# Mutating a nanobody against profilin

The target is profilin, a small actin-binding protein, here from the fish group Clupeocephala. The site is a mostly helical surface, edged by loops, that mixes hydrophobic and polar side chains.

Target sequence: MADWADYIKVTLKDKLIKDVAVVGFYNNKAVWASKPGGLMAAISPLEVDALVGRDRGILLKMGATVGGQKVLVIRDCMVGSESEPHFVDLRTKGTDGMAITVVQTQKALVVLMGKRGVHAALINNKACAMAHYLKDHGV

Starting nanobody: EVQLVESGGGQVETGGSLRLSCQASGSLESLSLVAWFRQRPGKEREFVATIEKRGDITTYGSSVKGRFTISRDNAKSTVYLQMNSLKPEDTAVYYCYALSAIFTSWGQGTQVTVSS

Structure prediction before any mutation:
Amino acid sequence: MADWADYIKVTLKDKLIKDVAVVGFYNNKAVWASKPGGLMAAISPLEVDALVGRDRGILLKMGATVGGQKVLVIRDCMVGSESEPHFVDLRTKGTDGMAITVVQTQKALVVLMGKRGVHAALINNKACAMAHYLKDHGV
Amino acid sequence: EVQLVESGGGQVETGGSLRLSCQASGSLESLSLVAWFRQRPGKEREFVATIEKRGDITTYGSSVKGRFTISRDNAKSTVYLQMNSLKPEDTAVYYCYALSAIFTSWGQGTQVTVSS
Repeated sequence: MADWADYIKVTLKDKLIKDVAVVGFYNNKAVWASKPGGLMAAISPLEVDALVGRDRGILLKMGATVGGQKVLVIRDCMVGSESEPHFVDLRTKGTDGMAITVVQTQKALVVLMGKRGVHAALINNKACAMAHYLKDHGV
Repeated sequence: EVQLVESGGGQVETGGSLRLSCQASGSLESLSLVAWFRQRPGKEREFVATIEKRGDITTYGSSVKGRFTISRDNAKSTVYLQMNSLKPEDTAVYYCYALSAIFTSWGQGTQVTVSS
């Protein structure tokens, strides 16, 4: 996969996936690639800081968002974990809660959102496999 | 793209057991996850179980937990779904799903019918 657009397109061929983004978290916290018109395309630098920052409490407080979507933290393995992969599992608030997993690579975050009813374990595993793929390609 | 072939479906009475197989065209070691889904009559395809490559970590849907067991045999490139204490509501077409890096594959499905 040599092209970010192709990476996004292949990911979205999976009917279980609602949204995807690849976001820089290093010097430039910009969205490198995303589903056109998708919710995760709206991820902000402040949201990136909350996802990767040492103060894990920012994500736990009421009103925390990712891509403007209010979320609850389900499992946080992003910071301080000895084991790879480094990720956080989230769920959108509301009656139609959707699973979100954010996985850290060397240079970026893979942000993956499942469709309504898709089990969080699948979203976590796919996001981690996607991040592993990027790491194997120098990202 | 890995190809997946399901087998082992059939008709069984309530309370019975079946074992489904999902054979992959390549090594299971290239797959980060294999899962089973099912589609009950008139319903959307729903999650049943997963097994992850590392650690053989398994996860189950709430309606099957305690009754179904997913496992794998790397030498045979096959993932199994052992279904015990079957109920009429388990009647469905069962599909195998596999994840290889960013690519996904679905099998064609195998019919399971549980009679009263």

The target's helices contribute Y7, V10, A121, L122, N125, K126, A129, M130 and Y133, and its loops add M1, D14, L16 and H119. Numbering runs sequentially along each chain and follows no antibody scheme.

Every structure and effect described here comes from a computer prediction, and none has been measured. Each mutant is compared with the reference, meaning the best design so far, beginning with the starting nanobody.

## L33->E and F103->N

Are L33->E and F103->N together expected to increase the binder's affinity for the target? No; a large decrease is expected.

In the reference, L33 in CDR1 rests against the target's L122 and N125, while F103 in CDR3 touches its V10. The mutant has no reliable modelled complex. Making both hydrophobic side chains polar probably removes useful packing, though their effects cannot be separated.

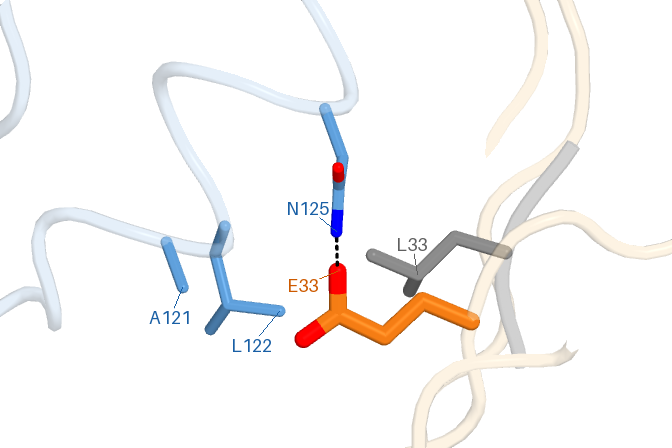
L33->E near the target's A121, L122 and N125, with the old side chain in gray, the new one in orange and target residues in blue. Throughout, dashed lines are the polar contacts of just the one model drawn; the text counts only contacts that most of the models share.

## A101->W

Hypothetically, would A101->W make this binder worse at binding the target or better? Worse, by the prediction.

A101 in CDR3 lies against the target's Y133. Tryptophan could in principle stack with that ring, but the mutant cannot be placed on the target with confidence. There may be too little room for so large a side chain.

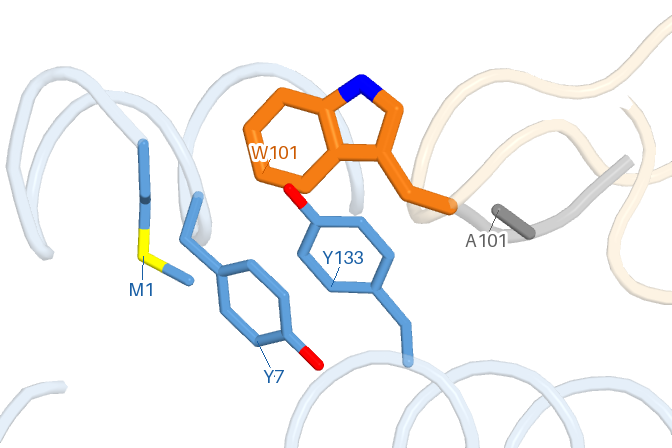
A101->W near the target's M1, Y7 and Y133.

## T59->V and I102->L

Is it true that T59->V and I102->L would leave binding unaffected? No, predicted binding would rise sharply.

T59 in CDR2 only grazes the target's H119 and A121, whereas valine, with a methyl in place of the hydroxyl, settles against H119. In CDR3, I102 touches the target's Y7, V10, M130 and Y133, and leucine keeps only Y133.

Nearby, the binder's F103 leaves V10, but its S100 backbone gains a hydrogen bond to the target's K126, and A101 meets A129. The loop may be seated better, although neither mutation can take the credit alone. Both are carried into the new reference.

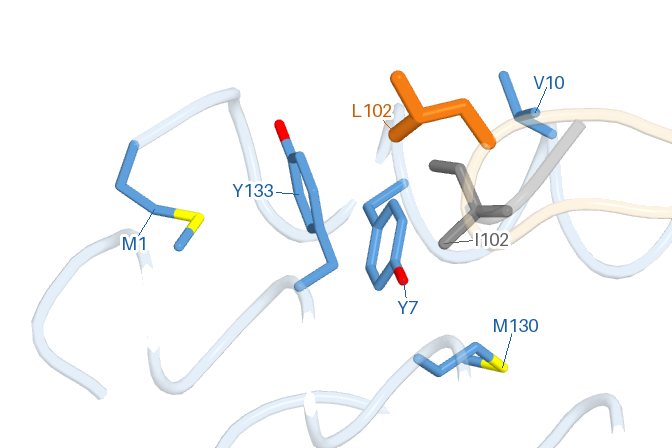
I102->L near the target's Y7, V10, M130 and Y133.

## Y97->R

Is Y97->R expected to increase affinity? No; a steep decrease is expected.

Y97 in CDR3 hydrogen-bonds to the target's D14 and lies against both D14 and L16. Arginine might pair with the aspartate, yet no dependable complex emerges. Tyrosine probably suits this spot because it offers a hydroxyl to the acid and a rigid ring to the leucine.

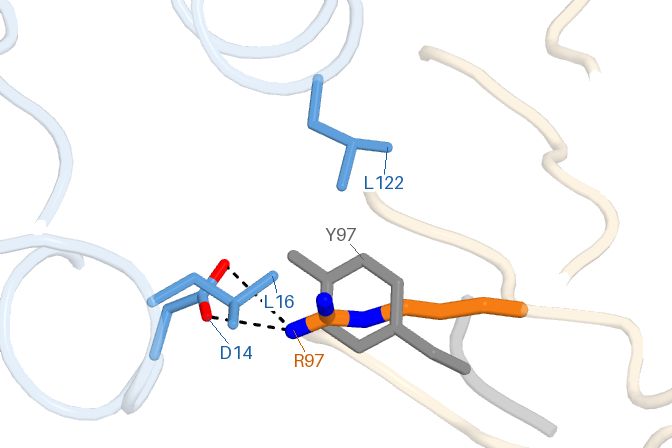
Y97->R near the target's D14, L16 and L122.

## T104->S

Would T104->S make the binder worse or better at binding? Better, according to the model.

T104 in CDR3 touches the target's D14 without hydrogen-bonding to it. Serine keeps the contact and adds that bond, while the binder's A101 backbone gains one to the target's K126. Dropping threonine's methyl plausibly frees the hydroxyl to face the carboxylate. This mutant becomes the reference.

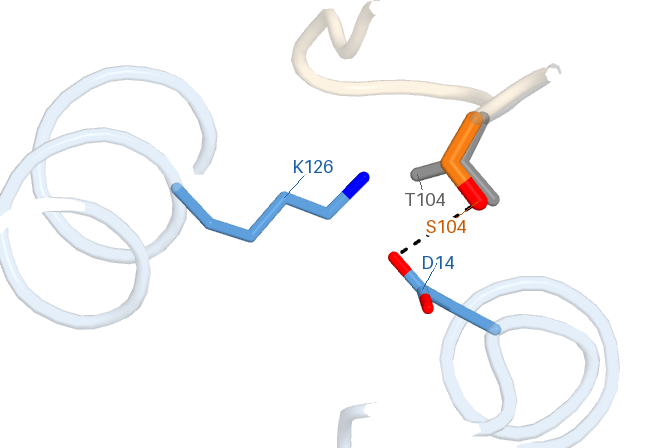
T104->S near the target's D14 and K126.

## L99->I

Is it true that L99->I would leave binding unaffected? No, binding is predicted to drop.

L99 in CDR3 leans on the target's K126, and isoleucine touches both K126 and N125. The contacts do not explain the loss, though branching close to the backbone may fit the loop less well.

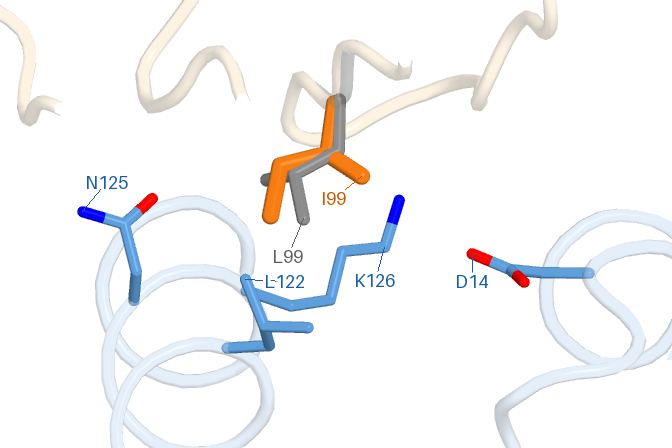
L99->I near the target's L122, N125 and K126.

## S104->V

Is S104->V expected to strengthen binding? No; a large decrease is expected.

Valine still touches the target's D14 but has no hydroxyl to bond with it. The binder's S100 and A101 also lose their backbone hydrogen bonds to the target's K126, and Y97 no longer rests on D14.

New nonpolar contacts with the target's L122, A121 and V10 do not compensate. The serine's bond to D14 seems to help hold the whole of CDR3 in place.

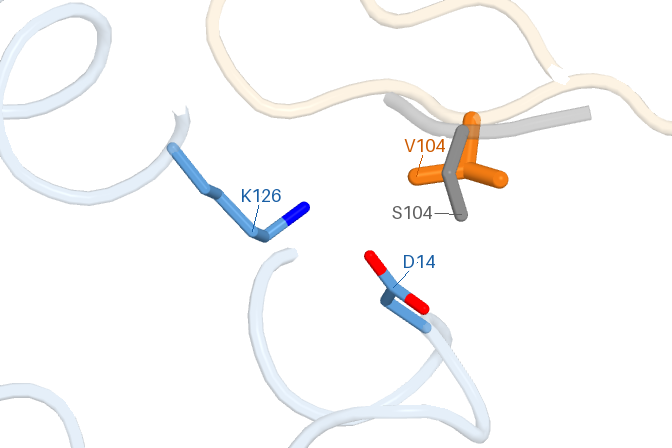
S104->V near the target's D14 and K126.

## L99->Q

Hypothetically, would L99->Q make binding worse or better? The prediction is better.

Glutamine keeps leucine's contact with the target's K126 and adds hydrogen bonds to N125 and the backbone of L122. The binder's Y97 now reaches L122 as well, and a backbone bond to K126 passes from A101 to F103.

An amide can both donate and accept hydrogen bonds, so it probably satisfies polar groups that leucine cannot. Q99 joins the reference.

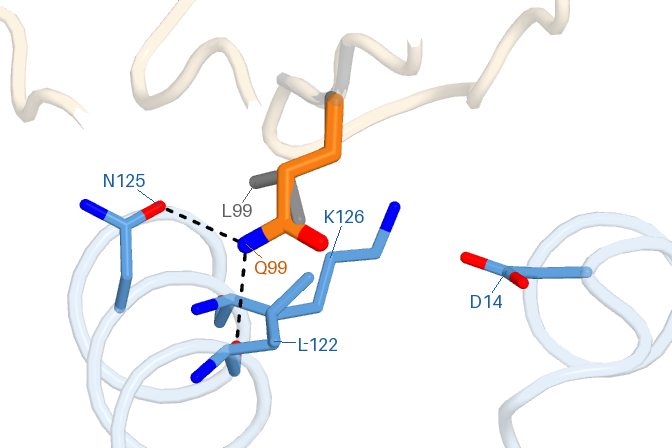
L99->Q near the target's L122, N125 and K126.

## S32->Y and S104->M

Is it true that S32->Y and S104->M would leave binding unaffected? No, predicted binding would fall steeply.

S32 in CDR1 hydrogen-bonds to the target's N125 through both backbone and side chain, and S104 bonds to its D14. With both serines enlarged, the model finds no convincing arrangement. Crowding or lost bonds at either position could be responsible.

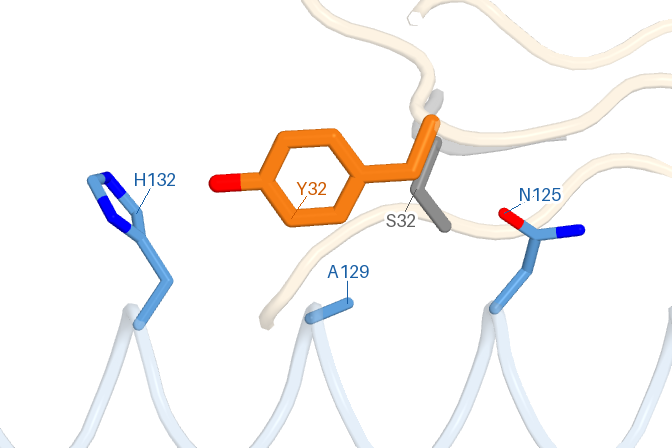
S32->Y near the target's N125, A129 and H132.

## S32->R

Is S32->R expected to increase affinity? No; a large decrease is expected.

Arginine still hydrogen-bonds to the target's N125 and reaches A129, but the backbone bond at this position disappears. The binder's E52 and Q99 lose their bonds to N125 too.

Despite added contacts with the target's V10, L16 and H119, the long side chain appears to cost more than it brings by upsetting the network around N125.

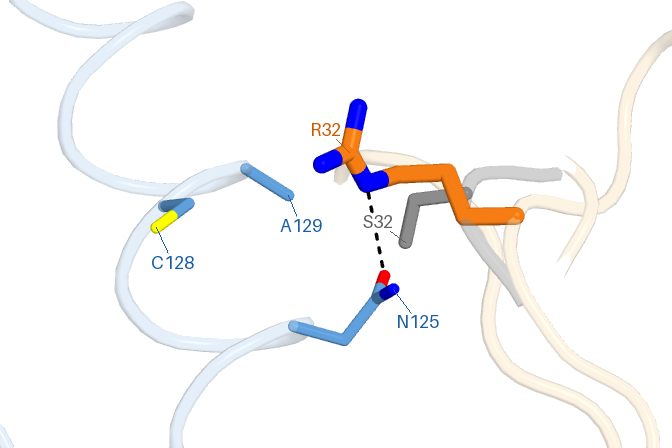
S32->R near the target's N125, C128 and A129.

## L33->T and E52->Y

Would L33->T with E52->Y make the binder worse or better? Worse, in the prediction.

The shorter threonine only brushes the target's L122 and N125, which leucine covers. In CDR2, tyrosine lies against the target's A121 and N125 but lacks glutamate's hydrogen bond to N125.

The binder's Q99 also loses its bond to N125, and A101 loses a backbone bond to the target's Y7. Either mutation, or both, could cause the decline.

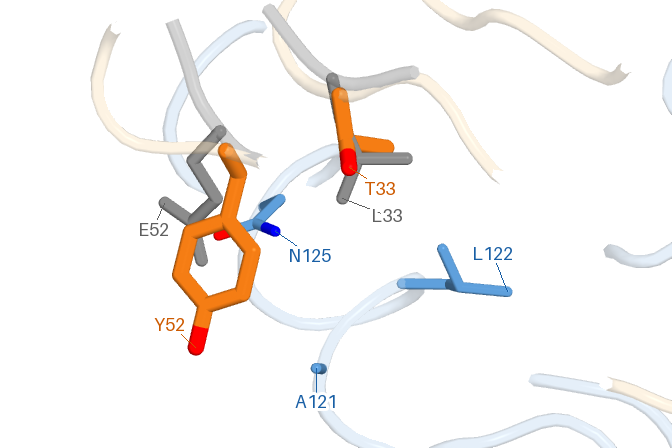
L33->T and E52->Y near the target's A121, L122 and N125.

## L33->Q

Is it true that L33->Q would leave binding unaffected? No, modelled binding would drop.

Glutamine touches the same target residues as leucine, L122 and N125. However, the binder's E52 lets go of N125, and Y97 comes away from L122. A polar amide is probably a poorer partner for the target's leucine and may unsettle its neighbors.

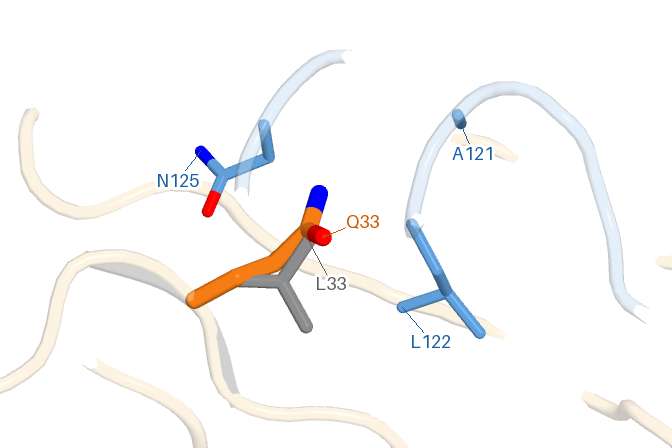
L33->Q near the target's A121, L122 and N125.

## Q99->Y

Is Q99->Y expected to improve affinity? No; a sharp decrease is expected.

Q99 fits among the target's L122, N125 and K126, and the tyrosine mutant yields no trustworthy complex. Tyrosine can hydrogen-bond too, but its hydroxyl sits at the far end of a large ring, probably too far out to replace the amide.

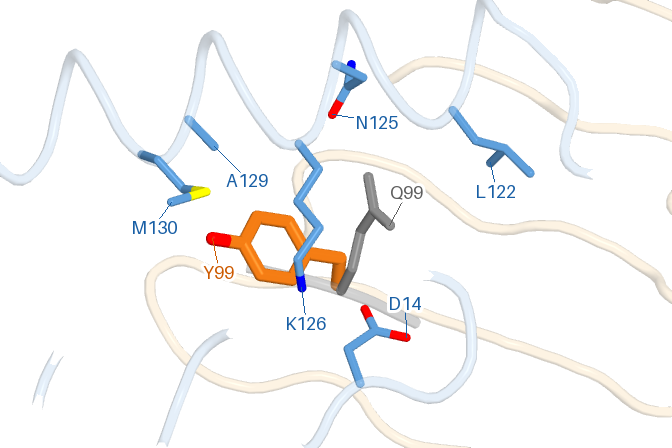
Q99->Y near the target's L122, N125, K126 and A129.

## E52->L

Hypothetically, would E52->L make binding worse or better? Worse, the model suggests.

Leucine stays against the target's N125 but cannot form glutamate's hydrogen bond. CDR3's backbone bonds shift as well, with A101 switching from the target's Y7 to K126 and F103 releasing K126. Position 52 seems to need a polar partner for N125, since contact alone falls short.

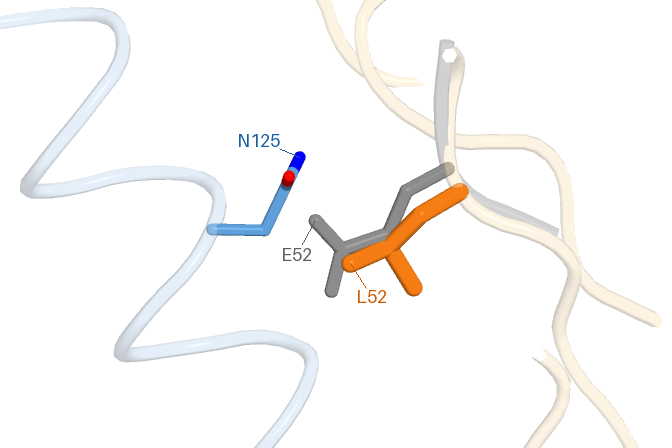
E52->L near the target's N125.

## S32->G

Is it true that S32->G would leave binding unaffected? No, predicted binding would drop substantially.

Glycine makes no lasting contact with the target, so even the backbone bond to its N125 goes. The binder's E52 also leaves N125, while Q99 draws closer to the target's helix.

Smallness alone is therefore not enough. Serine likely supplies a well-placed hydroxyl and keeps the backbone steadier than glycine does.

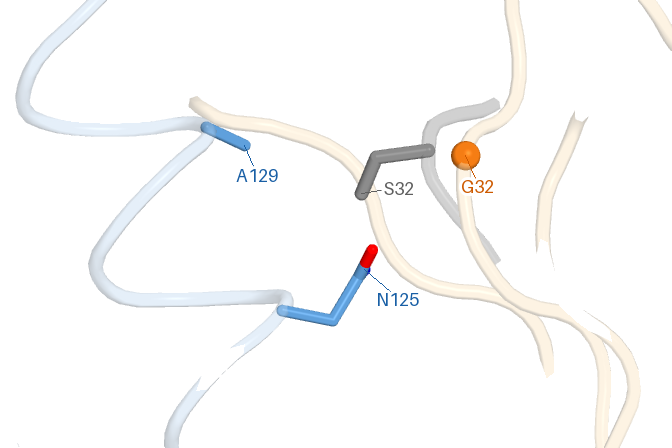
S32->G near the target's N125 and A129.

## S32->P and S104->T

Are S32->P and S104->T expected to increase affinity? No; a large decrease is expected.

Proline has neither a hydroxyl nor a backbone NH, and it only skims the target's N125 and A129. Threonine again touches the target's D14 without bonding to it.

CDR3 also loses the backbone bonds from A101 to the target's Y7 and from F103 to K126, though Q99 gains a bond to the K126 backbone. Both mutations plausibly contribute, in unknown shares.

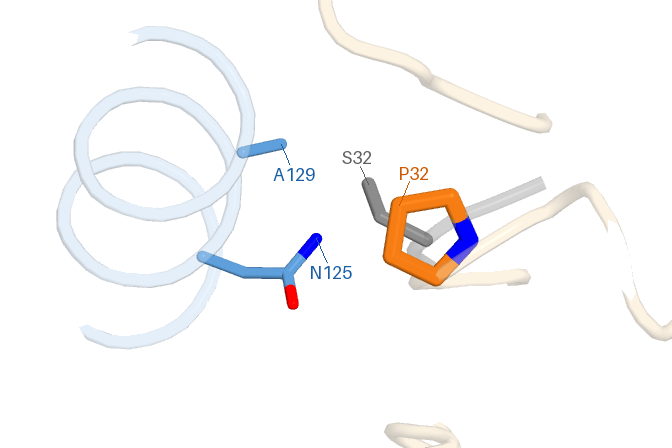
S32->P near the target's N125 and A129.

## L102->V

Would L102->V make this binder worse or better? Neither, as far as the prediction can tell.

In the reference, L102 touches the target's Y7 and Y133. The shorter valine keeps only Y133, while the binder's A101 picks up M130. These changes may offset each other, and the position seems to tolerate a smaller aliphatic residue. The reference keeps leucine.

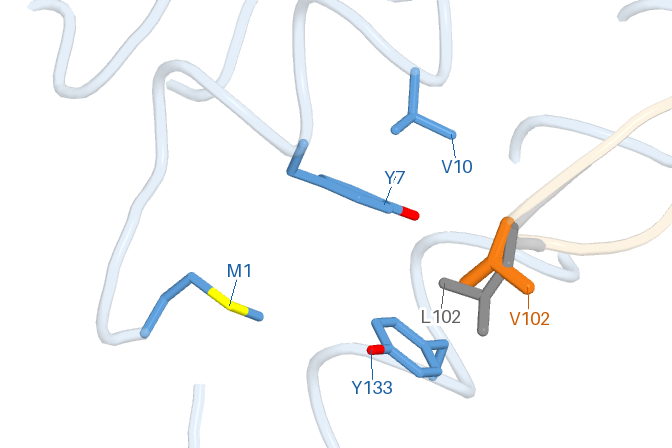
L102->V near the target's Y7, V10 and Y133.

## Q99->H

Is it true that Q99->H would leave binding unaffected? Yes, predicted binding is essentially unaffected.

Histidine keeps the hydrogen bond to the target's N125 and the contact with K126, and it rests against L122 instead of bonding to its backbone. The binder's S32 side chain and E52 lose bonds to N125, and A101 loses its bond to the target's Y7.

New contacts from the binder's F37 to L16 and V59 to H119 may balance this, though similar gains do not rescue other mutants. The reference keeps glutamine.

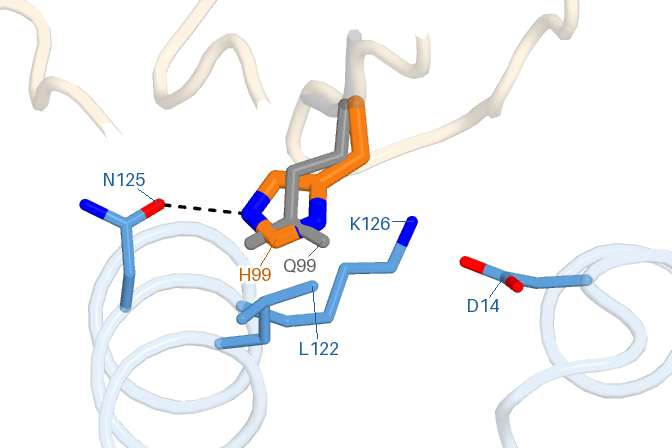
Q99->H near the target's L122, N125 and K126.

## The resulting design

The best design carries T59->V, L99->Q, I102->L and T104->S. It is predicted to bind far better than the starting nanobody, with a confidently modelled interface.

Final sequence: EVQLVESGGGQVETGGSLRLSCQASGSLESLSLVAWFRQRPGKEREFVATIEKRGDITVYGSSVKGRFTISRDNAKSTVYLQMNSLKPEDTAVYYCYAQSALFSSWGQGTQVTVSS

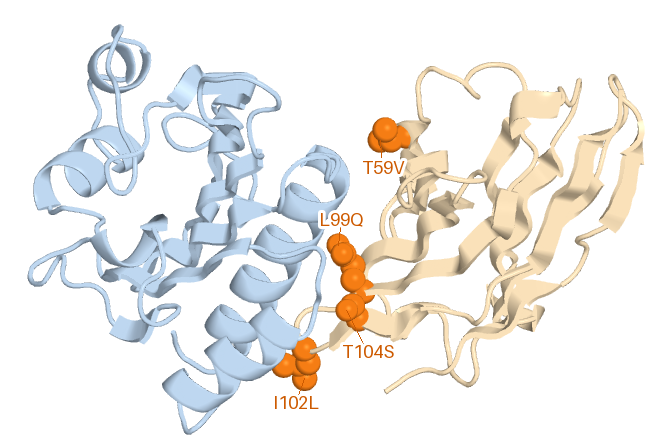
The whole final complex, with the target in pale blue, the binder in pale orange and the side chains that differ from the start as orange spheres.

## What this profilin wants from a binder

The predictions favor a polar network around the target's N125, supplied by the binder's S32, E52 and Q99. Serine is preferred at 32, where both arginine and glycine fare far worse. Position 52 favors glutamate over leucine, and 99 favors a medium-sized hydrogen-bonding side chain, either glutamine or histidine.

At the target's D14, they favor hydroxyls from the binder's Y97 and S104. The CDR3 backbone between these positions bonds to the target's K126 and Y7, and seems sensitive to changes around it.

Nonpolar contacts complete the modelled interface. The binder's L33, F37 and F47 gather on the target's L122, and Y97 and W106 cover L16. Against the target's Y133, the predictions favor a small residue at 101 and leucine or valine at 102. V59 helps only as part of a tested pair, and its contact with the target's H119 comes and goes.

The predictions argue against large aromatics at 99 or 101, arginine at 97, a polar residue at 33, and giving up the hydrogen bonds to N125 or D14 for nonpolar contact alone.